# Tuning a nanobody against a nitrite reductase subunit

The target is the small subunit of NADH-dependent nitrite reductase from Actinomycetes, or possibly one domain of it.

Target sequence: MTLLHDICVWTNACAYDHLLPGRGVGVLLDDGSQAALFRLDDGSLYAVGNVDPFSGAAVMSRGIVGDRAGRVTVQSPILKQAFSLEDGSCLDDPAVSVPVYAVRVTADGLVQVGRDFQERIA

Starting nanobody: QVQLVESGGGSVQAGGSLRLSCAASGYTLSNYIVAWFRQAPGKGDERVAVINTLYGVTNYADSVKGRFTISQDNAKNTVYLQMNSLKPEDTALYYCASQRNNSGSSGKVNWGQGTQVTVSS

Modelled complex:
């Protein structure tokens, strides 16, 4: 049968060592999308959409990283809604979410943010 | 029912040109990332061009930069790939995909079936 398409397109962000725990940076993808990239205290990386869906402002990279009921979150710096860094869902409004982007670190220590193009089996 | 359909493929001599079309039905391409990929025999997939239909941002693989142009025609709900100065190395199955701007990696991707391009020397 036909193989699944699973293509990820990577954009260079920054050196891993330039990320501070609990801090975010904005990343402009080569397709015009804007991501917010975070490093947590345990060294793990997450990337979500940088546009706050409640305010429309591209500010999520300046949000406060935290934890809420065992889920890692970023809280908008403007309107204080919290979003899961794992799946993008808003913990304060289940009808709202932000996009989630792939993240990796190359052998040379460069962090890359990716957009996956996945085919789902119908 | 949503669909994304490619057309315009075929055989051409090296140095020639082709224009591929990626036409959407059942939805409007006005707020999408639309990309052209190709798969040559025995090789992995390569994104050759991308357009953000909302912002007009375009980008190209180094292998096609300067020869290929991606564009949109909102009235026809279609994205085009103009391929000039074709080389035998451009021989591949070309296919397009669309994904909403705000969906990221978890968003649904609409894939086309592909159109074959063969460039002979």
């Amino acid at each position: 049968m036909t193989l699944l398409h699973d293509i990820c397109v990577w954009t260079n962000a920054c050196a891993y060592d330039h990320l501070l725990p609990g801090r975010g940076v904005g990343v402009l993808l080569d397709d015009g999308s804007q991501a917010a990239l975070f490093r947590l205290d345990d060294g793990s990386l997450y990337a979500v959409g940088n546009v706050d869906p409640f305010s429309g402002a591209a500010v999520m990279s300046r949000g406060i990283v935290g934890d809420r009921a065992g889920r890692v979150t970023v809280q908008s710096p403007i309107l204080k809604q919290a979003f899961s860094l794992e799946d993008g869902s808003c913990l304060d409004d289940p009808a709202v979410s932000v996009p989630v982007y792939a993240v990796r670190v190359t052998a040379d220590g460069l962090v890359q943010v990716g957009r996956d193009f996945q085919e789902r089996i119908a | 029912q949503v669909q994304l359909v490619e057309s315009g493929g075929g055989s051409v001599q090296a140095g020639g040109s082709l224009r591929l079309s990626c036409a959407a039905s059942g939805y409007t391409l006005s707020n999408y990332i639309v990309a052209w990929f190709r798969q040559a025999p025995g090789k992995g997939d390569e994104r050759v061009a991308v357009i953000n239909t909302l912002y007009g941002v375009t980008n190209y693989a180094d292998s096609v930069k300067g020869r290929f142009t991606i564009s949109q025609d909102n009235a026809k709900n279609t994205v085009y790939l103009q391929m000039n100065s074709l080389k035998p190395e451009d021989t591949a199955l070309y296919y397009c995909a669309s994904q909403r701007n705000n969906s990221g990696s978890s968003g649904k991707v609409n894939w086309g079936q592909g159109t074959q391009v063969t460039v002979s020397s």

The site is mostly loops. It includes the target's Ile7 and Val9, an acidic turn at Asp30 and Asp31, and the stretch from Arg115 to Glu119. Numbering runs sequentially along each chain, with no antibody scheme.

Every structure and binding effect here is computed rather than measured, and may be mistaken. All changes are to the nanobody, and each design is compared with the current lead, initially the starting sequence.

## Design 1

Q: What are Gln99 to Glu and Val109 to Thr likely to do to binding?

A: Likely diminish it sharply. In CDR3, Gln99 hydrogen-bonds to target Arg115 and the backbone of target Asp116, while Val109 rests against target Phe117. Glu cannot donate hydrogen bonds as Gln does, and Thr is more polar than Val. The variant has no reliable placement, and either change could be responsible.

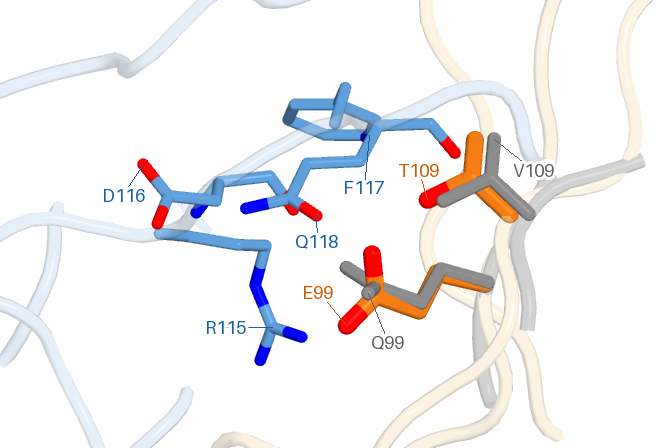
Gln99 to Glu and Val109 to Thr on the earlier pose near target Arg115 and Phe117, with old side chains gray, new ones orange and target residues blue. Throughout, dashed lines are the polar contacts of just the one model drawn; the discussion ignores those that don't recur across predictions.

## Design 2

Q: Asn52 to Leu with Ser105 to Pro: keep or toss?

A: Toss; predicted binding worsens. Asn52 in CDR2 hydrogen-bonds to the backbone of target Asp31, and Ser105 in CDR3 to the backbone of target Val100, Gly114 and Asp116. Neither new side chain can form such bonds, though the variant's uncertain pose leaves the cause open.

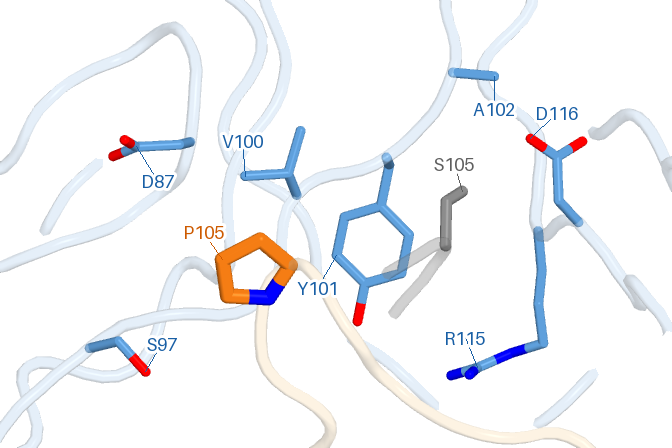
Ser105 to Pro on the earlier pose, near target Val100 and Asp116.

## Design 3

Q: Does Ile33 to Leu tend to improve or spoil binding?

A: It is predicted to spoil it badly. Ile33 in CDR1 lies against target Asp31, and with Leu no convincing complex emerges. The two side chains are equally large and similarly greasy, so Ile's shape, branched close to the backbone, probably matters.

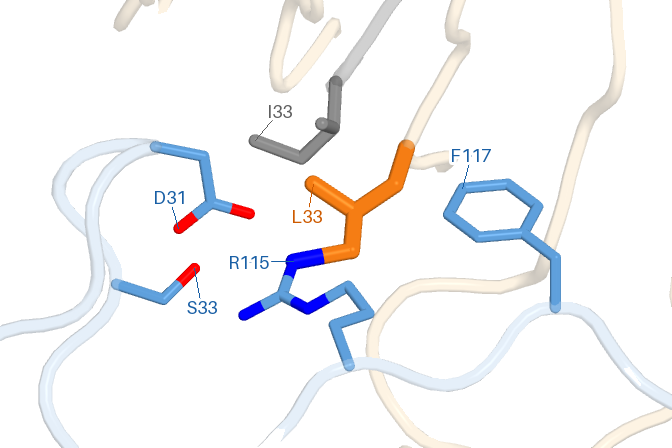
Ile33 to Leu near target Asp31, Arg115 and Phe117.

## Design 4

Q: What is Ser105 to Thr likely to do?

A: Likely little or nothing. Thr only grazes target Val100, giving up Ser's hydrogen bonds, while the nanobody's Val57 gains contact with target Asp31. Those bonds appear less important than their number suggests. The current lead stays.

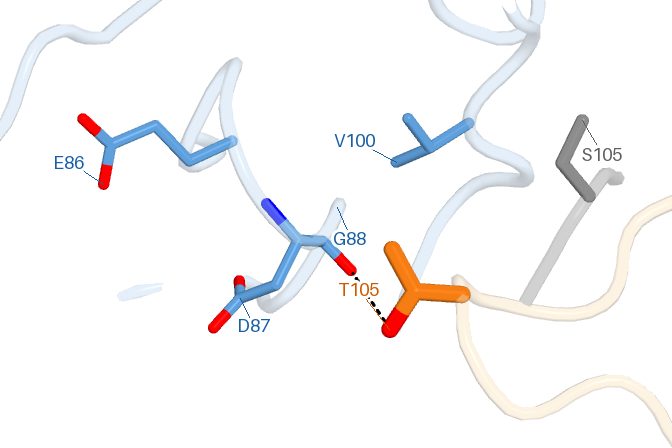
Ser105 to Thr near target Val100, with the old binder laid onto the new pose.

## Design 5

Q: Ser106 to Asp: keep or toss?

A: Toss; predicted binding falls steeply. Ser106 in CDR3 merely brushes target Val100, yet the variant finds no dependable pose. So light a contact does not explain the loss.

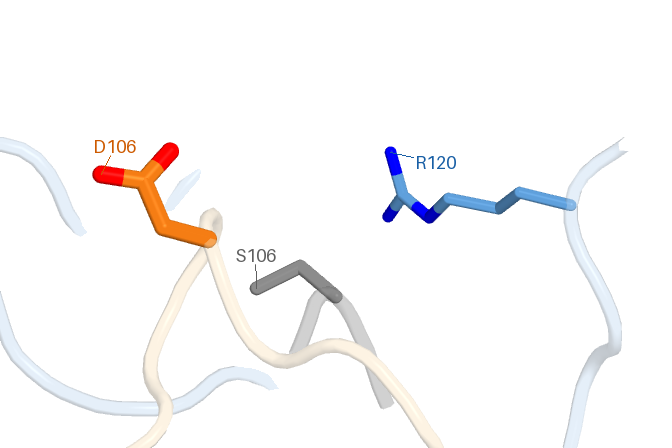
Ser106 to Asp on the earlier pose, near target Arg120.

## Design 6

Q: Do Val50 to Asn and Tyr55 to Gln improve or spoil binding?

A: The prediction is that they spoil it severely. In CDR2, Val50 sits lightly against target Asp30 and Asp31, and Tyr55 against target Gly32. The variant cannot be placed reliably. Swapping nonpolar surface for amides may hurt, but the two effects cannot be separated.

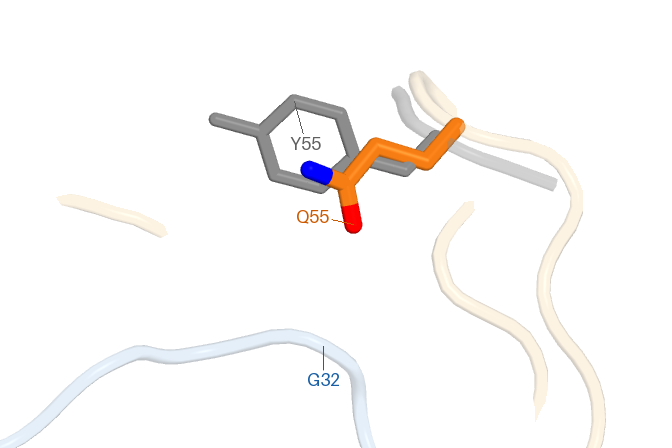
Tyr55 to Gln on the earlier pose, near target Gly32.

## Design 7

Q: What is Asn52 to Arg likely to do?

A: Likely weaken binding greatly, leaving no clear pose. A positive charge near target Asp31 sounds attractive, but Asn52 bonds to that residue's backbone. A long Arg probably cannot reproduce this short-range fit.

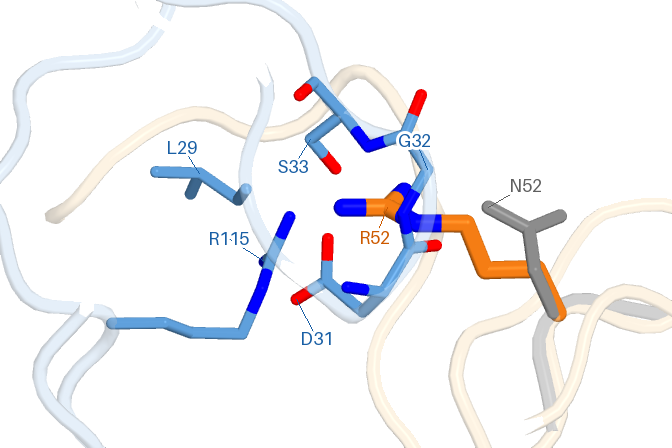
Asn52 to Arg on the earlier pose, near target Asp31 and Gly32.

## Design 8

Q: Ser103 to Tyr with Val109 to Thr: keep or toss?

A: Keep; predicted binding improves, and this becomes the current lead. Tyr103 in CDR3 skims target Ser97 and Pro99, much as Ser skimmed target Pro99, Val100 and Arg115. Thr109, shaped like Val, stays against target Phe117. Elsewhere, the nanobody's Ala97 gains target Phe117, its Val57 gains target Asp31, and its Tyr95 loses target His5.

Neither change earns sole credit. Still, Thr109 is tolerated here, which makes Glu99 the likelier problem in design 1.

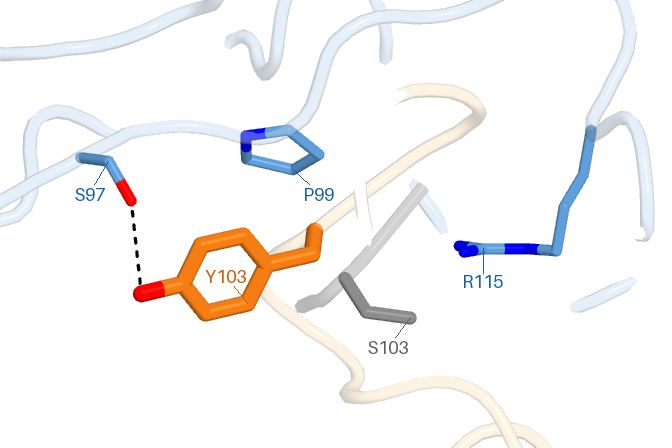
Ser103 to Tyr near target Ser97, Pro99 and Arg115.

## Design 9

Q: Does Ile33 to Pro improve or spoil binding?

A: It is expected to spoil it badly, and the pose becomes unreliable. In the current lead, Ile33 touches both target Asp31 and Arg115. Pro is shorter and constrains the backbone, so it probably cannot span them.

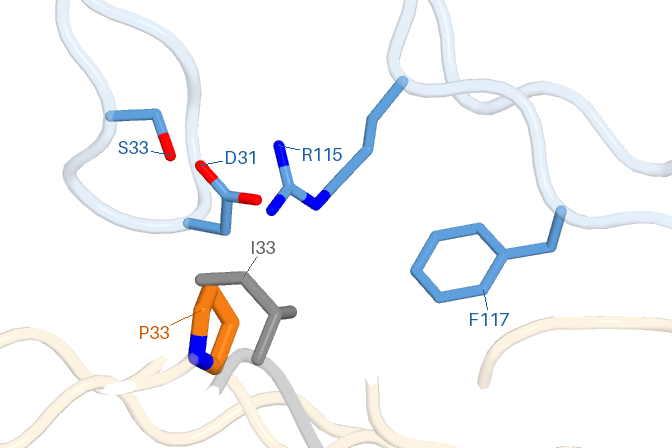
Ile33 to Pro near target Asp31 and Arg115.

## Design 10

Q: What are Ile33 to Leu and Asn101 to Tyr likely to do?

A: Likely diminish binding greatly. Asn101 in CDR3 lightly touches target Ser33, Pro99, Tyr101 and Arg115, and the variant has no trustworthy pose. Leu33 was already damaging alone, so we learn only that the nanobody's new Tyr does not rescue it.

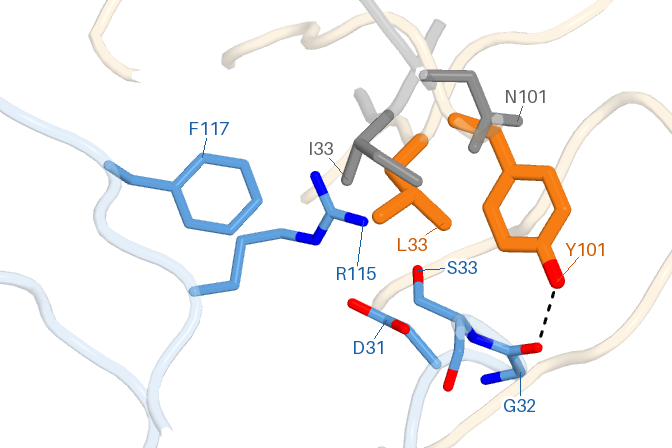
Asn101 to Tyr and Ile33 to Leu near target Asp31, Ser33 and Arg115.

## Design 11

Q: Asn102 to Phe with Tyr103 to Ile: keep or toss?

A: Keep; modelled binding improves, and both changes enter the current lead. The old CDR3 residues only brushed the target around Ser97 and Pro99. Now Phe102 presses against target Val51 and Pro99, and Ile103 against target Pro53. Covering this nonpolar patch with greasy side chains plausibly explains the pair's gain.

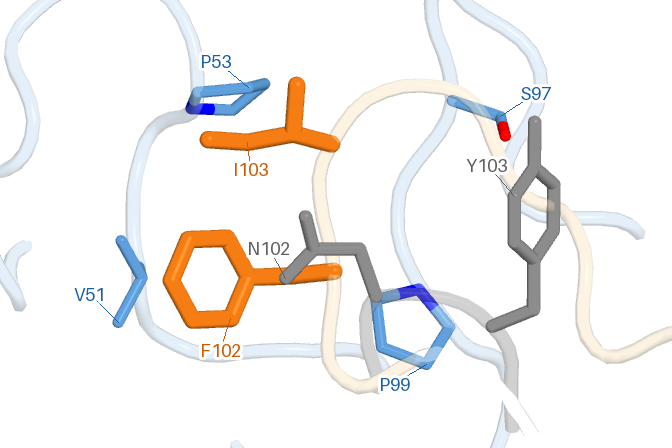
Asn102 to Phe and Tyr103 to Ile near target Val51, Pro53 and Pro99.

## Design 12

Q: Does Ala35 to Val improve or spoil binding?

A: It is predicted to spoil it considerably. Both residues contact target Phe117 from CDR1. With Val, the nanobody's Thr109 gains contact with that ring, while its Trp111 loses target Gln118. The extra bulk may crowd an already snug pocket.

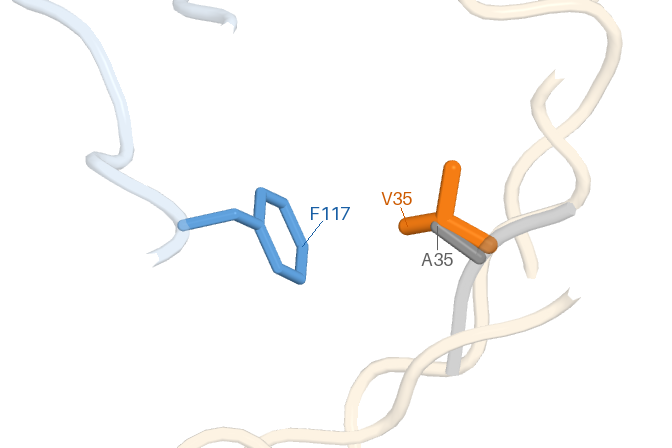
Ala35 to Val beside target Phe117.

## Design 13

Q: What is Tyr55 to His likely to do?

A: Likely reduce binding sharply, with no settled pose. Tyr55 makes only glancing contact with target Gly32, too little to explain this. As in design 6, though, a smaller, more polar replacement accompanies a large loss.

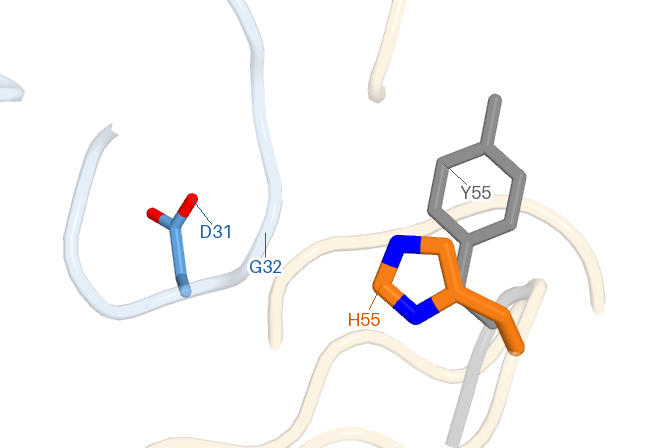
Tyr55 to His on the earlier pose, near target Asp31 and Gly32.

## Design 14

Q: Ile33 to Gln with Ser106 to Arg: keep or toss?

A: Toss; predicted binding is far worse, and the placement is uncertain. Gln puts a polar group where Ile33 meets target Asp31 and Arg115. Bulky Arg may disturb the backbone hydrogen bond that Ser106 now makes to target Ser97. Both positions have already proved sensitive.

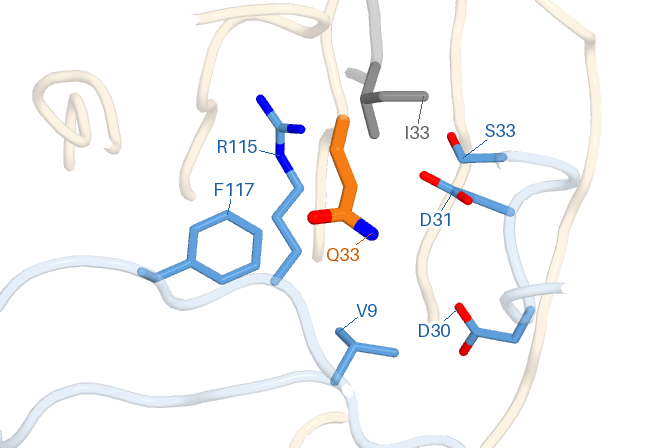
Ile33 to Gln near target Asp31, Arg115 and Phe117.

## Design 15

Q: Does Val50 to Gln improve or spoil binding?

A: In the model, it spoils it badly. Val50 now sits firmly against target Asp31, whereas Gln only grazes target Val9, Asp31 and Phe117. The salt bridge from the nanobody's Arg47 to target Asp30 also disappears. These losses seem to outweigh Tyr55's closer contact with target Gly32 and a new hydrogen bond from Asn101 to target Ser33.

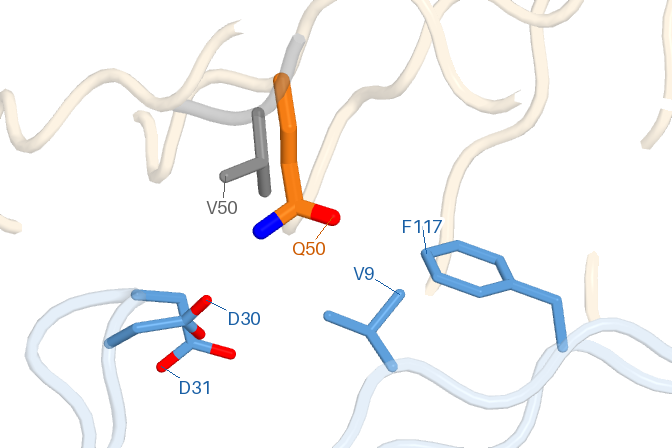
Val50 to Gln near target Val9, Asp30, Asp31 and Phe117.

## Design 16

Q: What is Arg100 to Pro likely to do?

A: Likely enhance binding, making this the current lead. Both residues hardly reach target Arg115, and the nanobody's Phe102 loses target Pro99, so contacts do not explain the gain. Pro may stiffen CDR3, or removing a positive charge near target Arg115 may help.

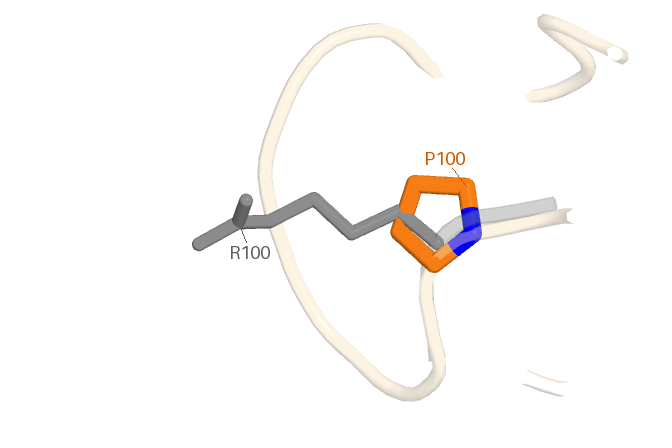
Arg100 to Pro, with no target residue close enough to be drawn.

## Design 17

Q: Gln99 to Asp with Phe102 to Asn: keep or toss?

A: Toss; predicted binding worsens. Asp99 forms a salt bridge with target Arg115 and still touches target Phe117, but loses Gln's bond to the backbone of target Asp116. Asn102 contacts target Val51, as Phe did, plus target Pro99. The nanobody's Thr109 gains target Gln118, while its Gly104 loses a backbone bond to target Ser97. Either change may be costly, and the new salt bridge evidently does not compensate.

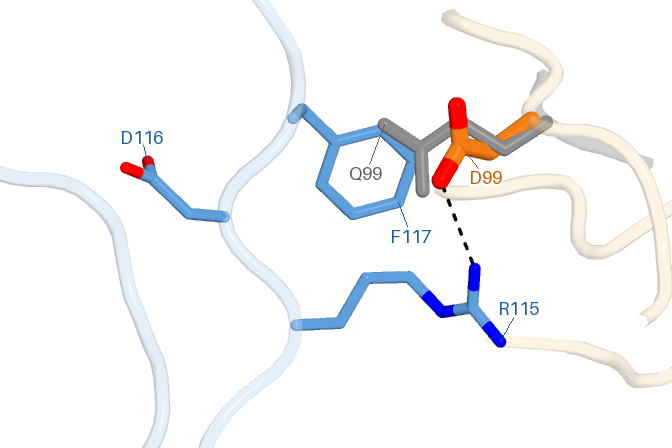
Gln99 to Asp near target Arg115, Asp116 and Phe117.

## Design 18

Q: Do Ile33 to Thr and Asn52 to Leu improve or spoil binding?

A: They are predicted to spoil it severely, leaving no credible pose. Thr keeps Ile's branching but offers less nonpolar surface to target Asp31 and Arg115. Leu cannot make Asn52's bond to the backbone of target Asp31. Either could account for the drop.

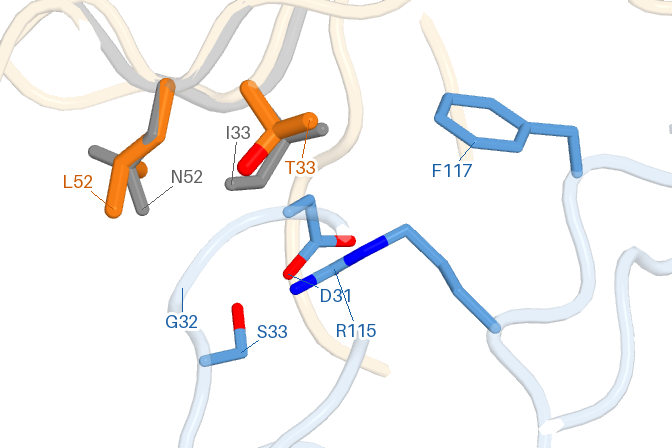
Ile33 to Thr and Asn52 to Leu on the earlier pose, near target Asp31 and Arg115.

## What this target wants

The best overall is design 16, which has a confidently modelled interface and is predicted to bind far better than the start. It carries Arg100 to Pro, Asn102 to Phe, Ser103 to Ile and Val109 to Thr, all in CDR3.

Final nanobody: QVQLVESGGGSVQAGGSLRLSCAASGYTLSNYIVAWFRQAPGKGDERVAVINTLYGVTNYADSVKGRFTISQDNAKNTVYLQMNSLKPEDTALYYCASQPNFIGSSGKTNWGQGTQVTVSS

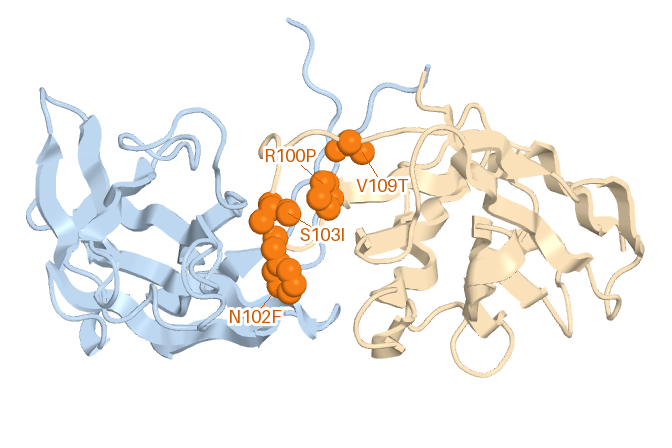
The final complex, with the target pale blue, the nanobody pale orange and side chains that differ from the start as orange spheres.

The predictions favor a close, largely nonpolar cradle for target Phe117, built from the nanobody's Ala35, Phe37, Ala97, Thr109 and Trp111, with position 35 kept small. Beside it, they favor a neutral Gln99 that bonds to both target Arg115 and the backbone of target Asp116.

At the target's acidic turn, they favor compact, branched side chains at nanobody positions 33 (Ile) and 50 (Val), with Asn52 and Asn59 bonding to the backbone and Arg47 pairing with target Asp30. Tyr55 and Ser106 are best left alone.

The room for predicted improvement lies in CDR3, with Pro at 100 and greasy residues at 102 and 103, near target Val51. Avoid replacing Ile33, making position 50 polar, or adding a charge simply because an opposite one is nearby: designs with Arg at 52, or Glu or Asp at 99, all fare worse in the models.